Recognition of a MafI family immunity protein by a minibinder

A phenylalanine, set among leucines and bordered by glutamates, distinguished a mostly helical site on the target, a MafI family immunity protein from Burkholderiales. A 93-residue minibinder lay across this site with its third and fourth helices. All structures were modelled, and every statement about binding is a prediction drawn from them, not a measurement.

Target sequence: MEIQYVLLSVLKNIRDDLPFEKHELINELIEAGEFGVALEFLVEFIVEYNISISSKEWNLLIQCGDQMRIDVARLTPGPRGFHI

Starting binder sequence: MEELKRIVEEIKDLVESGGYRNVEAFAELLYEFVDALREYAEEKGEKDIFMLYRHAEDMVEDLLEALEKNPVEEVAKQGLINVQAFYRALKLL

Predicted structure:
Amino acid sequence: MEIQYVLLSVLKNIRDDLPFEKHELINELIEAGEFGVALEFLVEFIVEYNISISSKEWNLLIQCGDQMRIDVARLTPGPRGFHI
Amino acid sequence: MEELKRIVEEIKDLVESGGYRNVEAFAELLYEFVDALREYAEEKGEKDIFMLYRHAEDMVEDLLEALEKNPVEEVAKQGLINVQAFYRALKLL
């Protein structure tokens, strides 16, 4: 699994739901190879802005976190924070 | 933010001049960046800035470990890229 590809794909899919500055912030970090902090901001903003992503996309973000030792599920509110 | 910008420019100047051969000077600038970011996060009290700071600590530790295993020029150039990215991200928060 290529972490950079997953992060860029999810970011592209939610671009219209993010303020421009937040999209650019995550993109800057991904391009610099800072995938861990980019993932944490991506997850945080998905929660903060109540953005809907598919279960497949969530599973991919969780897998990226597992590879980087970031507990994506812990960053979410409650048991159903990441559903549509 | 002025202090963070100054430190980033000092790192840039060091890397572009080849001054990274002085590994101690390079490491000191990285620590200065992290310290300045910590102070800024404390001043603002915002969780997102603290998140950036926490990852900046890890980034610097990784760079310093990389110096033991990799050519110093490669590590220094990557360090400048990383520091610039963190600074630009901070401006977008």
């Amino acid at each position: 699994m290529e972490i950079q590809y997953v992060l860029l794909s999810v970011l592209k899919n939610i671009r219209d739901d993010l303020p421009f500055e937040k999209h650019e912030l995550i993109n800057e970090l991904i391009e610099a190879g800072e995938f861990g902090v980019a993932l944490e901001f991506l997850v945080e903003f998905i929660v903060e802005y109540n953005i809907s992503i598919s279960s497949k996309e969530w599973n991919l973000l969780i897998q990226c976190g597992d590879q980087m030792r970031i507990d994506v599920a812990r960053l979410t509110p409650g048991p159903r924070g990441f559903h549509i | 933010m002025e202090e963070l910008k100054r430190i980033v420019e000092e790192i840039k100047d060091l890397v572009e001049s080849g001054g990274y051969r002085n590994v101690e000077a390079f490491a000191e600038l990285l620590y200065e960046f992290v310290d300045a970011l910590r102070e800024y996060a404390e001043e603002k009290g915002e969780k997102d800035i603290f998140m950036l700071y926490r990852h900046a600590e890890d980034m610097v530790e990784d760079l310093l470990e990389a110096l033991e295993k990799n050519p110093v020029e490669e590590v220094a150039k990557q360090g400048l890229i990383n520091v610039q990215a963190f600074y630009r991200a901070l401006k977008l928060l």

All replacements were made in the binder. Each mutant was built on and compared with the template, meaning the best design up to that point, initially the starting sequence.

Against the template, the R54Y mutant roughly tied on predicted affinity. Arg54, in the binder's third helix, had formed a salt bridge with target Glu40, whereas tyrosine found no lasting partner. The bridge apparently contributed little, and the template stayed as it was.

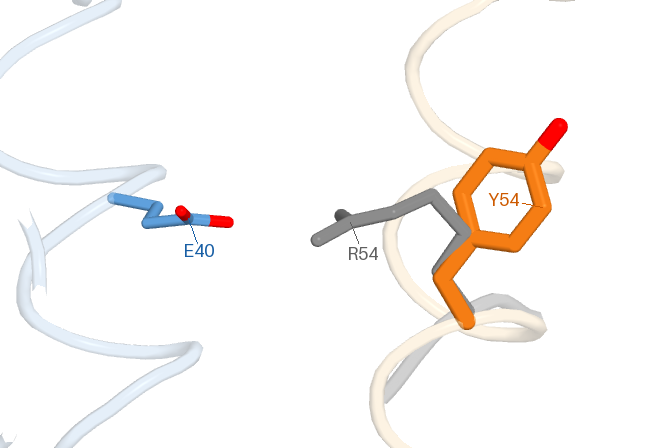
R54Y beside target Glu40, with the old side chain in gray, the new one in orange and the target in blue. Each close-up shows one of several predicted models, with close polar atoms joined by dashes; only those that persist from model to model count as bonds in the text.

Modelling of A89K+L93Q indicated severely impaired binding. Binder Ala89, in the fourth helix, had rested on target Leu29. The binder's terminal Leu93 had lain against target Leu25 and Phe41, with a backbone hydrogen bond to Lys22. The mutant could not be placed reliably. Polar side chains probably suited this hydrophobic patch poorly, though neither replacement could be blamed alone.

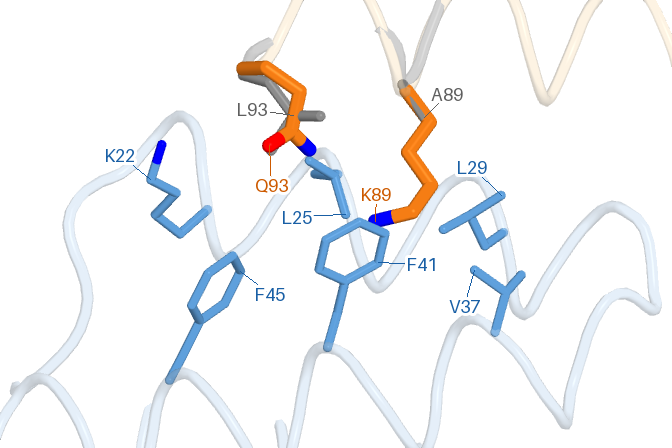
A89K+L93Q laid onto the earlier design's pose, near target Lys22, Leu25, Leu29 and Phe41.

There was reason to expect that L92A made binding weaker. Near the end of the fourth helix, binder Leu92 had spanned target Glu21, Glu24 and Leu25, while alanine reached only Leu25. Binder Ala89 also settled against that leucine, but seemingly could not make up for the lost surface.

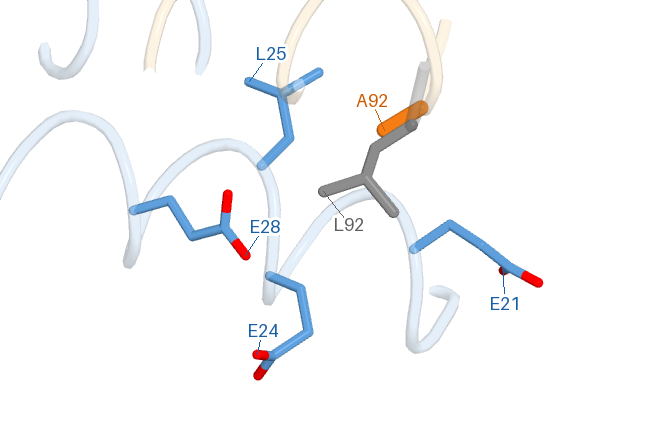
L92A with target Glu21, Glu24, Leu25 and Glu28.

For M51I+R54Y, binding was expected to be on par with the template's. Isoleucine at position 51, in the third helix, met target Glu40 and Phe41 as methionine had, and tyrosine again gave up the salt bridge to Glu40. Since R54Y alone had also tied, M51I appeared neutral here. The pair was not retained.

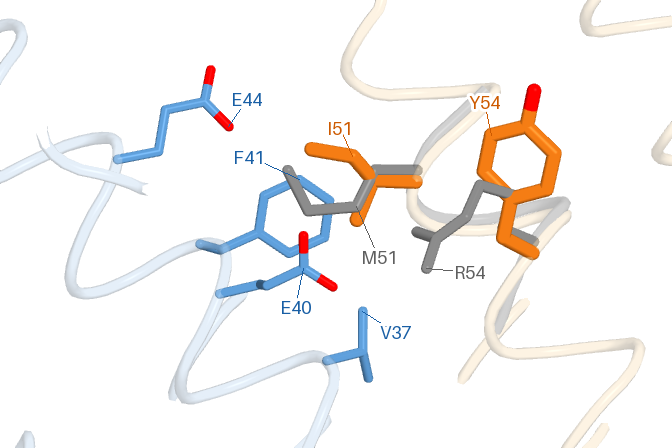
M51I+R54Y with target Val37, Glu40, Phe41 and Glu44.

The L92V mutant lost to the template on computed affinity. Valine touched target Glu21 and Leu25 but not Glu24, and binder Ala89 parted from target Leu29. Together with the alanine result, this suggested that position 92 needed more reach than a short hydrophobic side chain could offer.

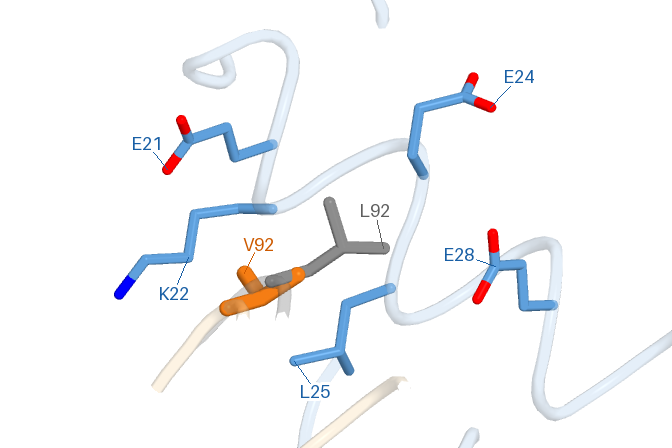
L92V among target Glu21, Lys22, Glu24, Leu25 and Glu28.

The prediction for N82F+A85M was greatly impaired binding. In the fourth helix, binder Asn82 had hydrogen-bonded to Glu34 in a target loop, and binder Ala85 had just grazed target Glu28, Leu29 and Ala32. No dependable bound arrangement emerged for the mutant. Loss of the hydrogen bond, crowding by methionine, or both could have been responsible.

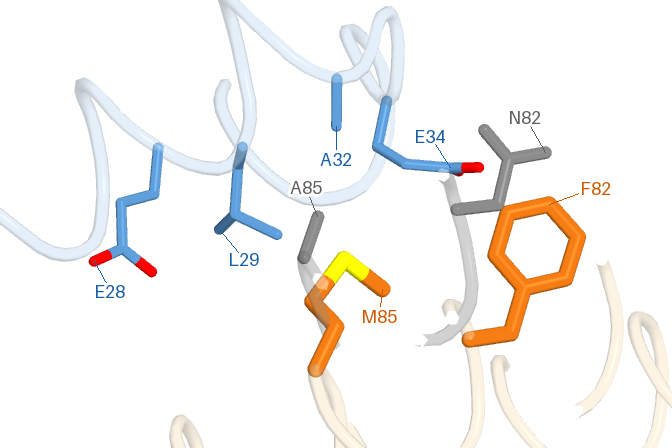
N82F+A85M with target Glu28, Leu29, Ala32 and Glu34.

L52F+N82Q was expected to make binding neither stronger nor weaker. In the third helix, phenylalanine at position 52 kept leucine's contact with target Phe41 and added Leu29. Glutamine preserved the hydrogen bond to target Glu34 and also leaned against that residue. Binder Phe86 gained packing with target Leu29 and Val37, as did binder Arg88 with target Glu28. These added contacts did not explain the tie, and the template was unchanged.

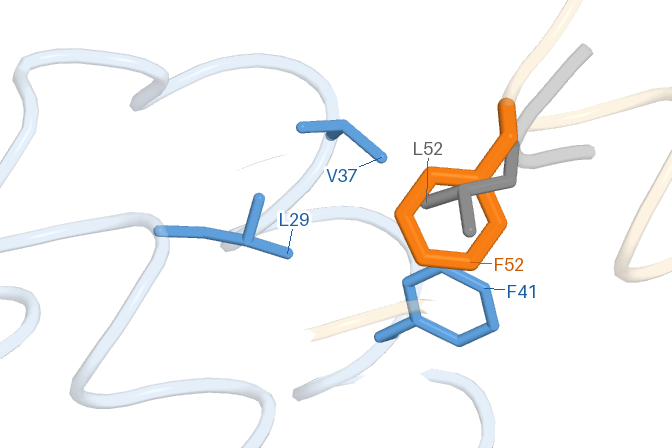
The L52F replacement with target Leu29, Val37 and Phe41.

For A85L+A89D, expected binding was far weaker than the template's. Both binder alanines had faced the target helix around Leu29, and without them the binder's position became uncertain. Leucine may have been too large for the gap, and aspartate would have brought negative charge to a hydrophobic spot ringed by acids. The two effects were not separated.

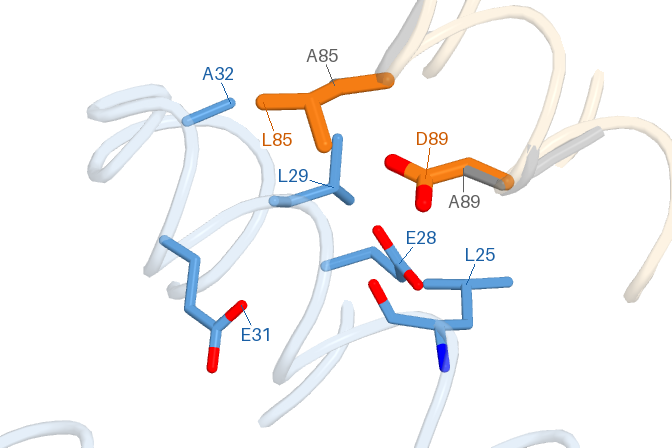
A85L+A89D laid onto the earlier design's pose, near target Leu25, Glu28, Leu29 and Ala32.

Against the template, M51I+R88N won on predicted affinity. In the fourth helix, binder Arg88 had made a salt bridge with target Glu28, whereas asparagine hydrogen-bonded to that glutamate and nestled against it. Binder Ile51 stayed on target Phe41 but lost Glu40 in this model. The earlier neutrality of M51I pointed toward the compact amide as the source of the gain, although R88N was never examined alone. This mutant became the template.

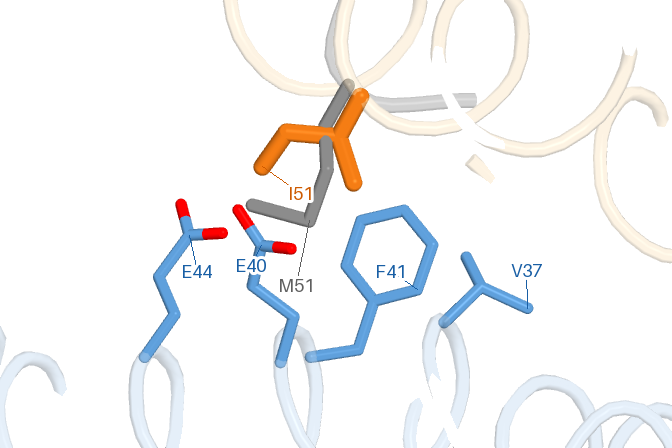
The M51I replacement with target Val37, Glu40, Phe41 and Glu44.

Modelling of L92R showed essentially unaltered binding. Arginine kept leucine's packing against target Glu24 and Leu25 and formed salt bridges with Glu21 and Glu28, while binder Asn88 lost its hold on target Glu28. The long aliphatic stem seemed to stand in for leucine, and competition for the same glutamate may have cancelled any benefit from the charge. Leucine was kept.

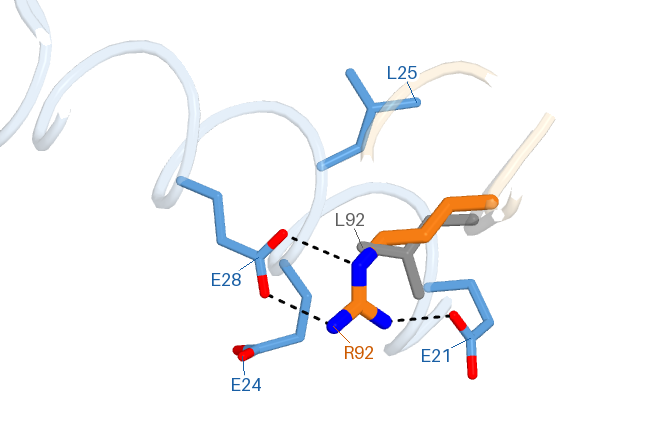
L92R with target Glu21, Glu24, Leu25 and Glu28.

There were grounds to expect that K47R+N88D weakened binding. Binder Lys47, in the third helix, had only brushed target Glu44 in this template, and arginine made a salt bridge there. Aspartate at position 88, however, exchanged the hydrogen bond and packing with target Glu28 for a close approach of like charges. That penalty probably outweighed the bridge.

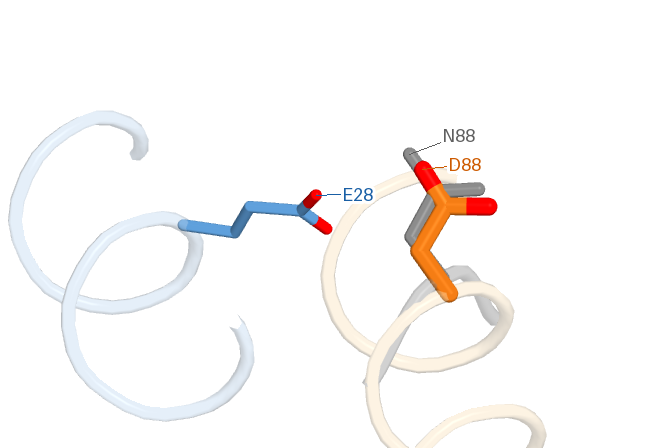
The N88D replacement beside target Glu28.

For N82F alone, binding was predicted to be weaker than the template's. The ring lay against target Glu34 but could not supply asparagine's hydrogen bond, and binder Asp48 came near the like charge of target Glu48. Nonpolar contact seemed a poor substitute for a donor facing a carboxylate.

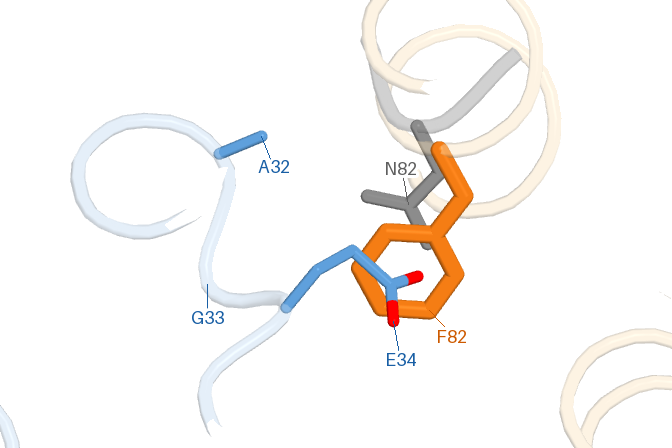
N82F with target Ala32, Gly33 and Glu34.

The N82S mutant beat the template on computed affinity. Serine kept the hydrogen bond to target Glu34 and added packing against it, while binder Phe86 gained target Leu29 and Val37. Binder Asp48 again approached target Glu48. The smaller donor may have let the helix seat more comfortably, but L52F+N82Q had gained similar contacts and only tied, so contacts alone did not account for the result. N82S was carried into the template.

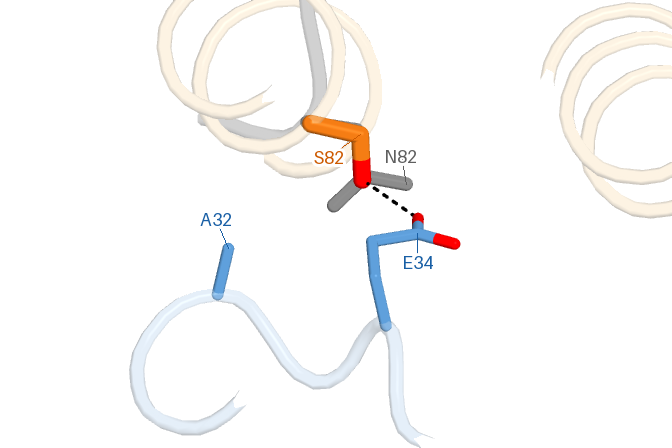
N82S with target Ala32 and Glu34.

The model for D48V+S82D indicated sharply impaired binding. In the third helix, valine at position 48 kept aspartate's contact with target Phe41 and removed a negative charge near Glu44 and Glu48. Aspartate at position 82 put a like charge beside target Glu34, where serine had bonded and packed. Binder Phe86 lost target Leu29 and binder Asn88 its packing with target Glu28, though binder His55 gained packing with target Glu40. Repulsion at position 82 was the likelier cause, but it was not isolated.

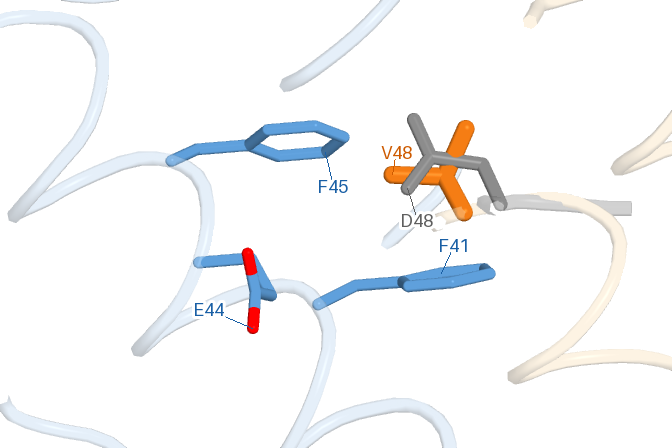
The D48V replacement with target Phe41, Glu44 and Phe45.

There was reason to expect much weaker binding from S82R+A89I. Binder Ser82 had engaged target Glu34, and binder Ala89 had fitted against target Leu25 and Leu29. The mutant yielded no trustworthy complex. Each new side chain matched its partners in charge or hydrophobicity, so excess bulk at one or both positions was a plausible explanation.

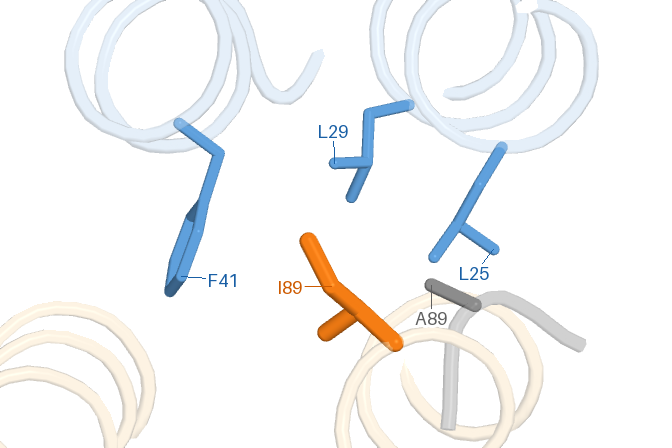
The A89I replacement with target Leu25, Leu29 and Phe41.

For H55A+L92I, binding was expected to fall short of the template's. Binder His55, in the third helix, had covered target Gly36 and Val37 and hydrogen-bonded to Glu40, while alanine retained only Val37. Isoleucine at position 92 kept target Glu21 and Leu25 but traded Glu24 for Lys22. Binder Phe86 also lost target Val37, and binder Ala89 lost target Leu29, although binder Asp48 was no longer close to target Glu48. Either replacement could have loosened the fit, and neither was kept.

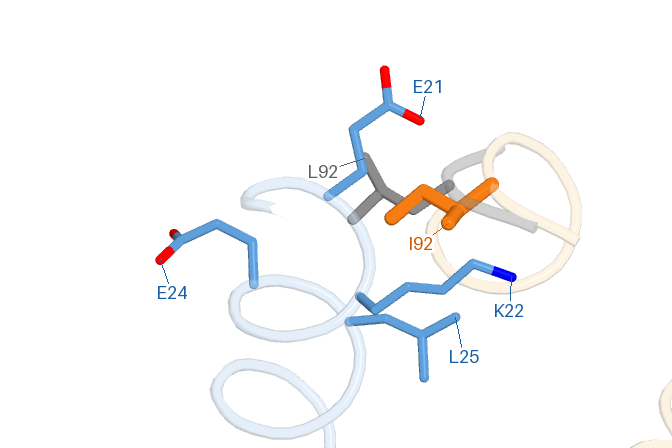
The L92I replacement with target Glu21, Lys22, Glu24 and Leu25.

The best design overall carried M51I+N82S+R88N. It was predicted to bind far better than the starting design, and its interface was modelled with confidence.

Final binder sequence: MEELKRIVEEIKDLVESGGYRNVEAFAELLYEFVDALREYAEEKGEKDIFILYRHAEDMVEDLLEALEKNPVEEVAKQGLISVQAFYNALKLL

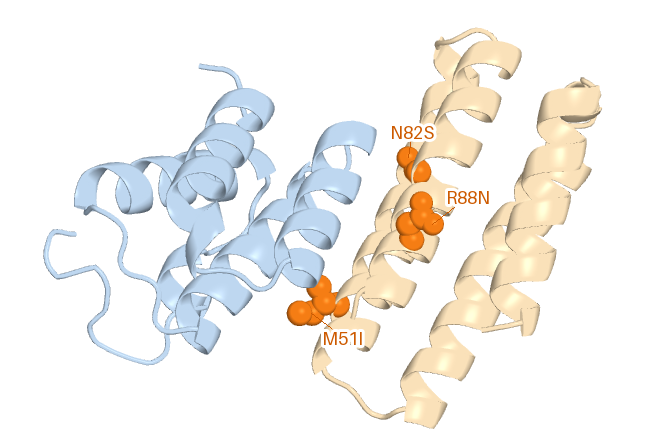
The whole final complex, with the target in pale blue, the binder in pale orange and the side chains of M51I+N82S+R88N as orange spheres.

The predictions favored a binder that covered the target's hydrophobic centre and offered small, neutral hydrogen-bond donors to its acidic rim. Binder Ile51, Leu52 and Leu93 gathered around target Phe41, while binder Phe86, Ala89 and Leu92 together covered target Leu25, Leu29 and Val37. At the rim, the favored partners were binder Ser82 for target Glu34 and binder Asn88 for target Glu28, with binder His55 retained opposite target Glu40. Position 92 called for a side chain able to lie along target Glu24 as well as Leu25, as leucine and arginine did.

The predictions disfavored shortening position 92 or placing phenylalanine at 82. On the less direct evidence of paired replacements, they also argued against acids at 82 and 88, anything larger than alanine at 85 and 89, truncation of 55 and a polar residue at 93. Despite the target's many glutamates, no mutant that added a salt bridge improved predicted binding.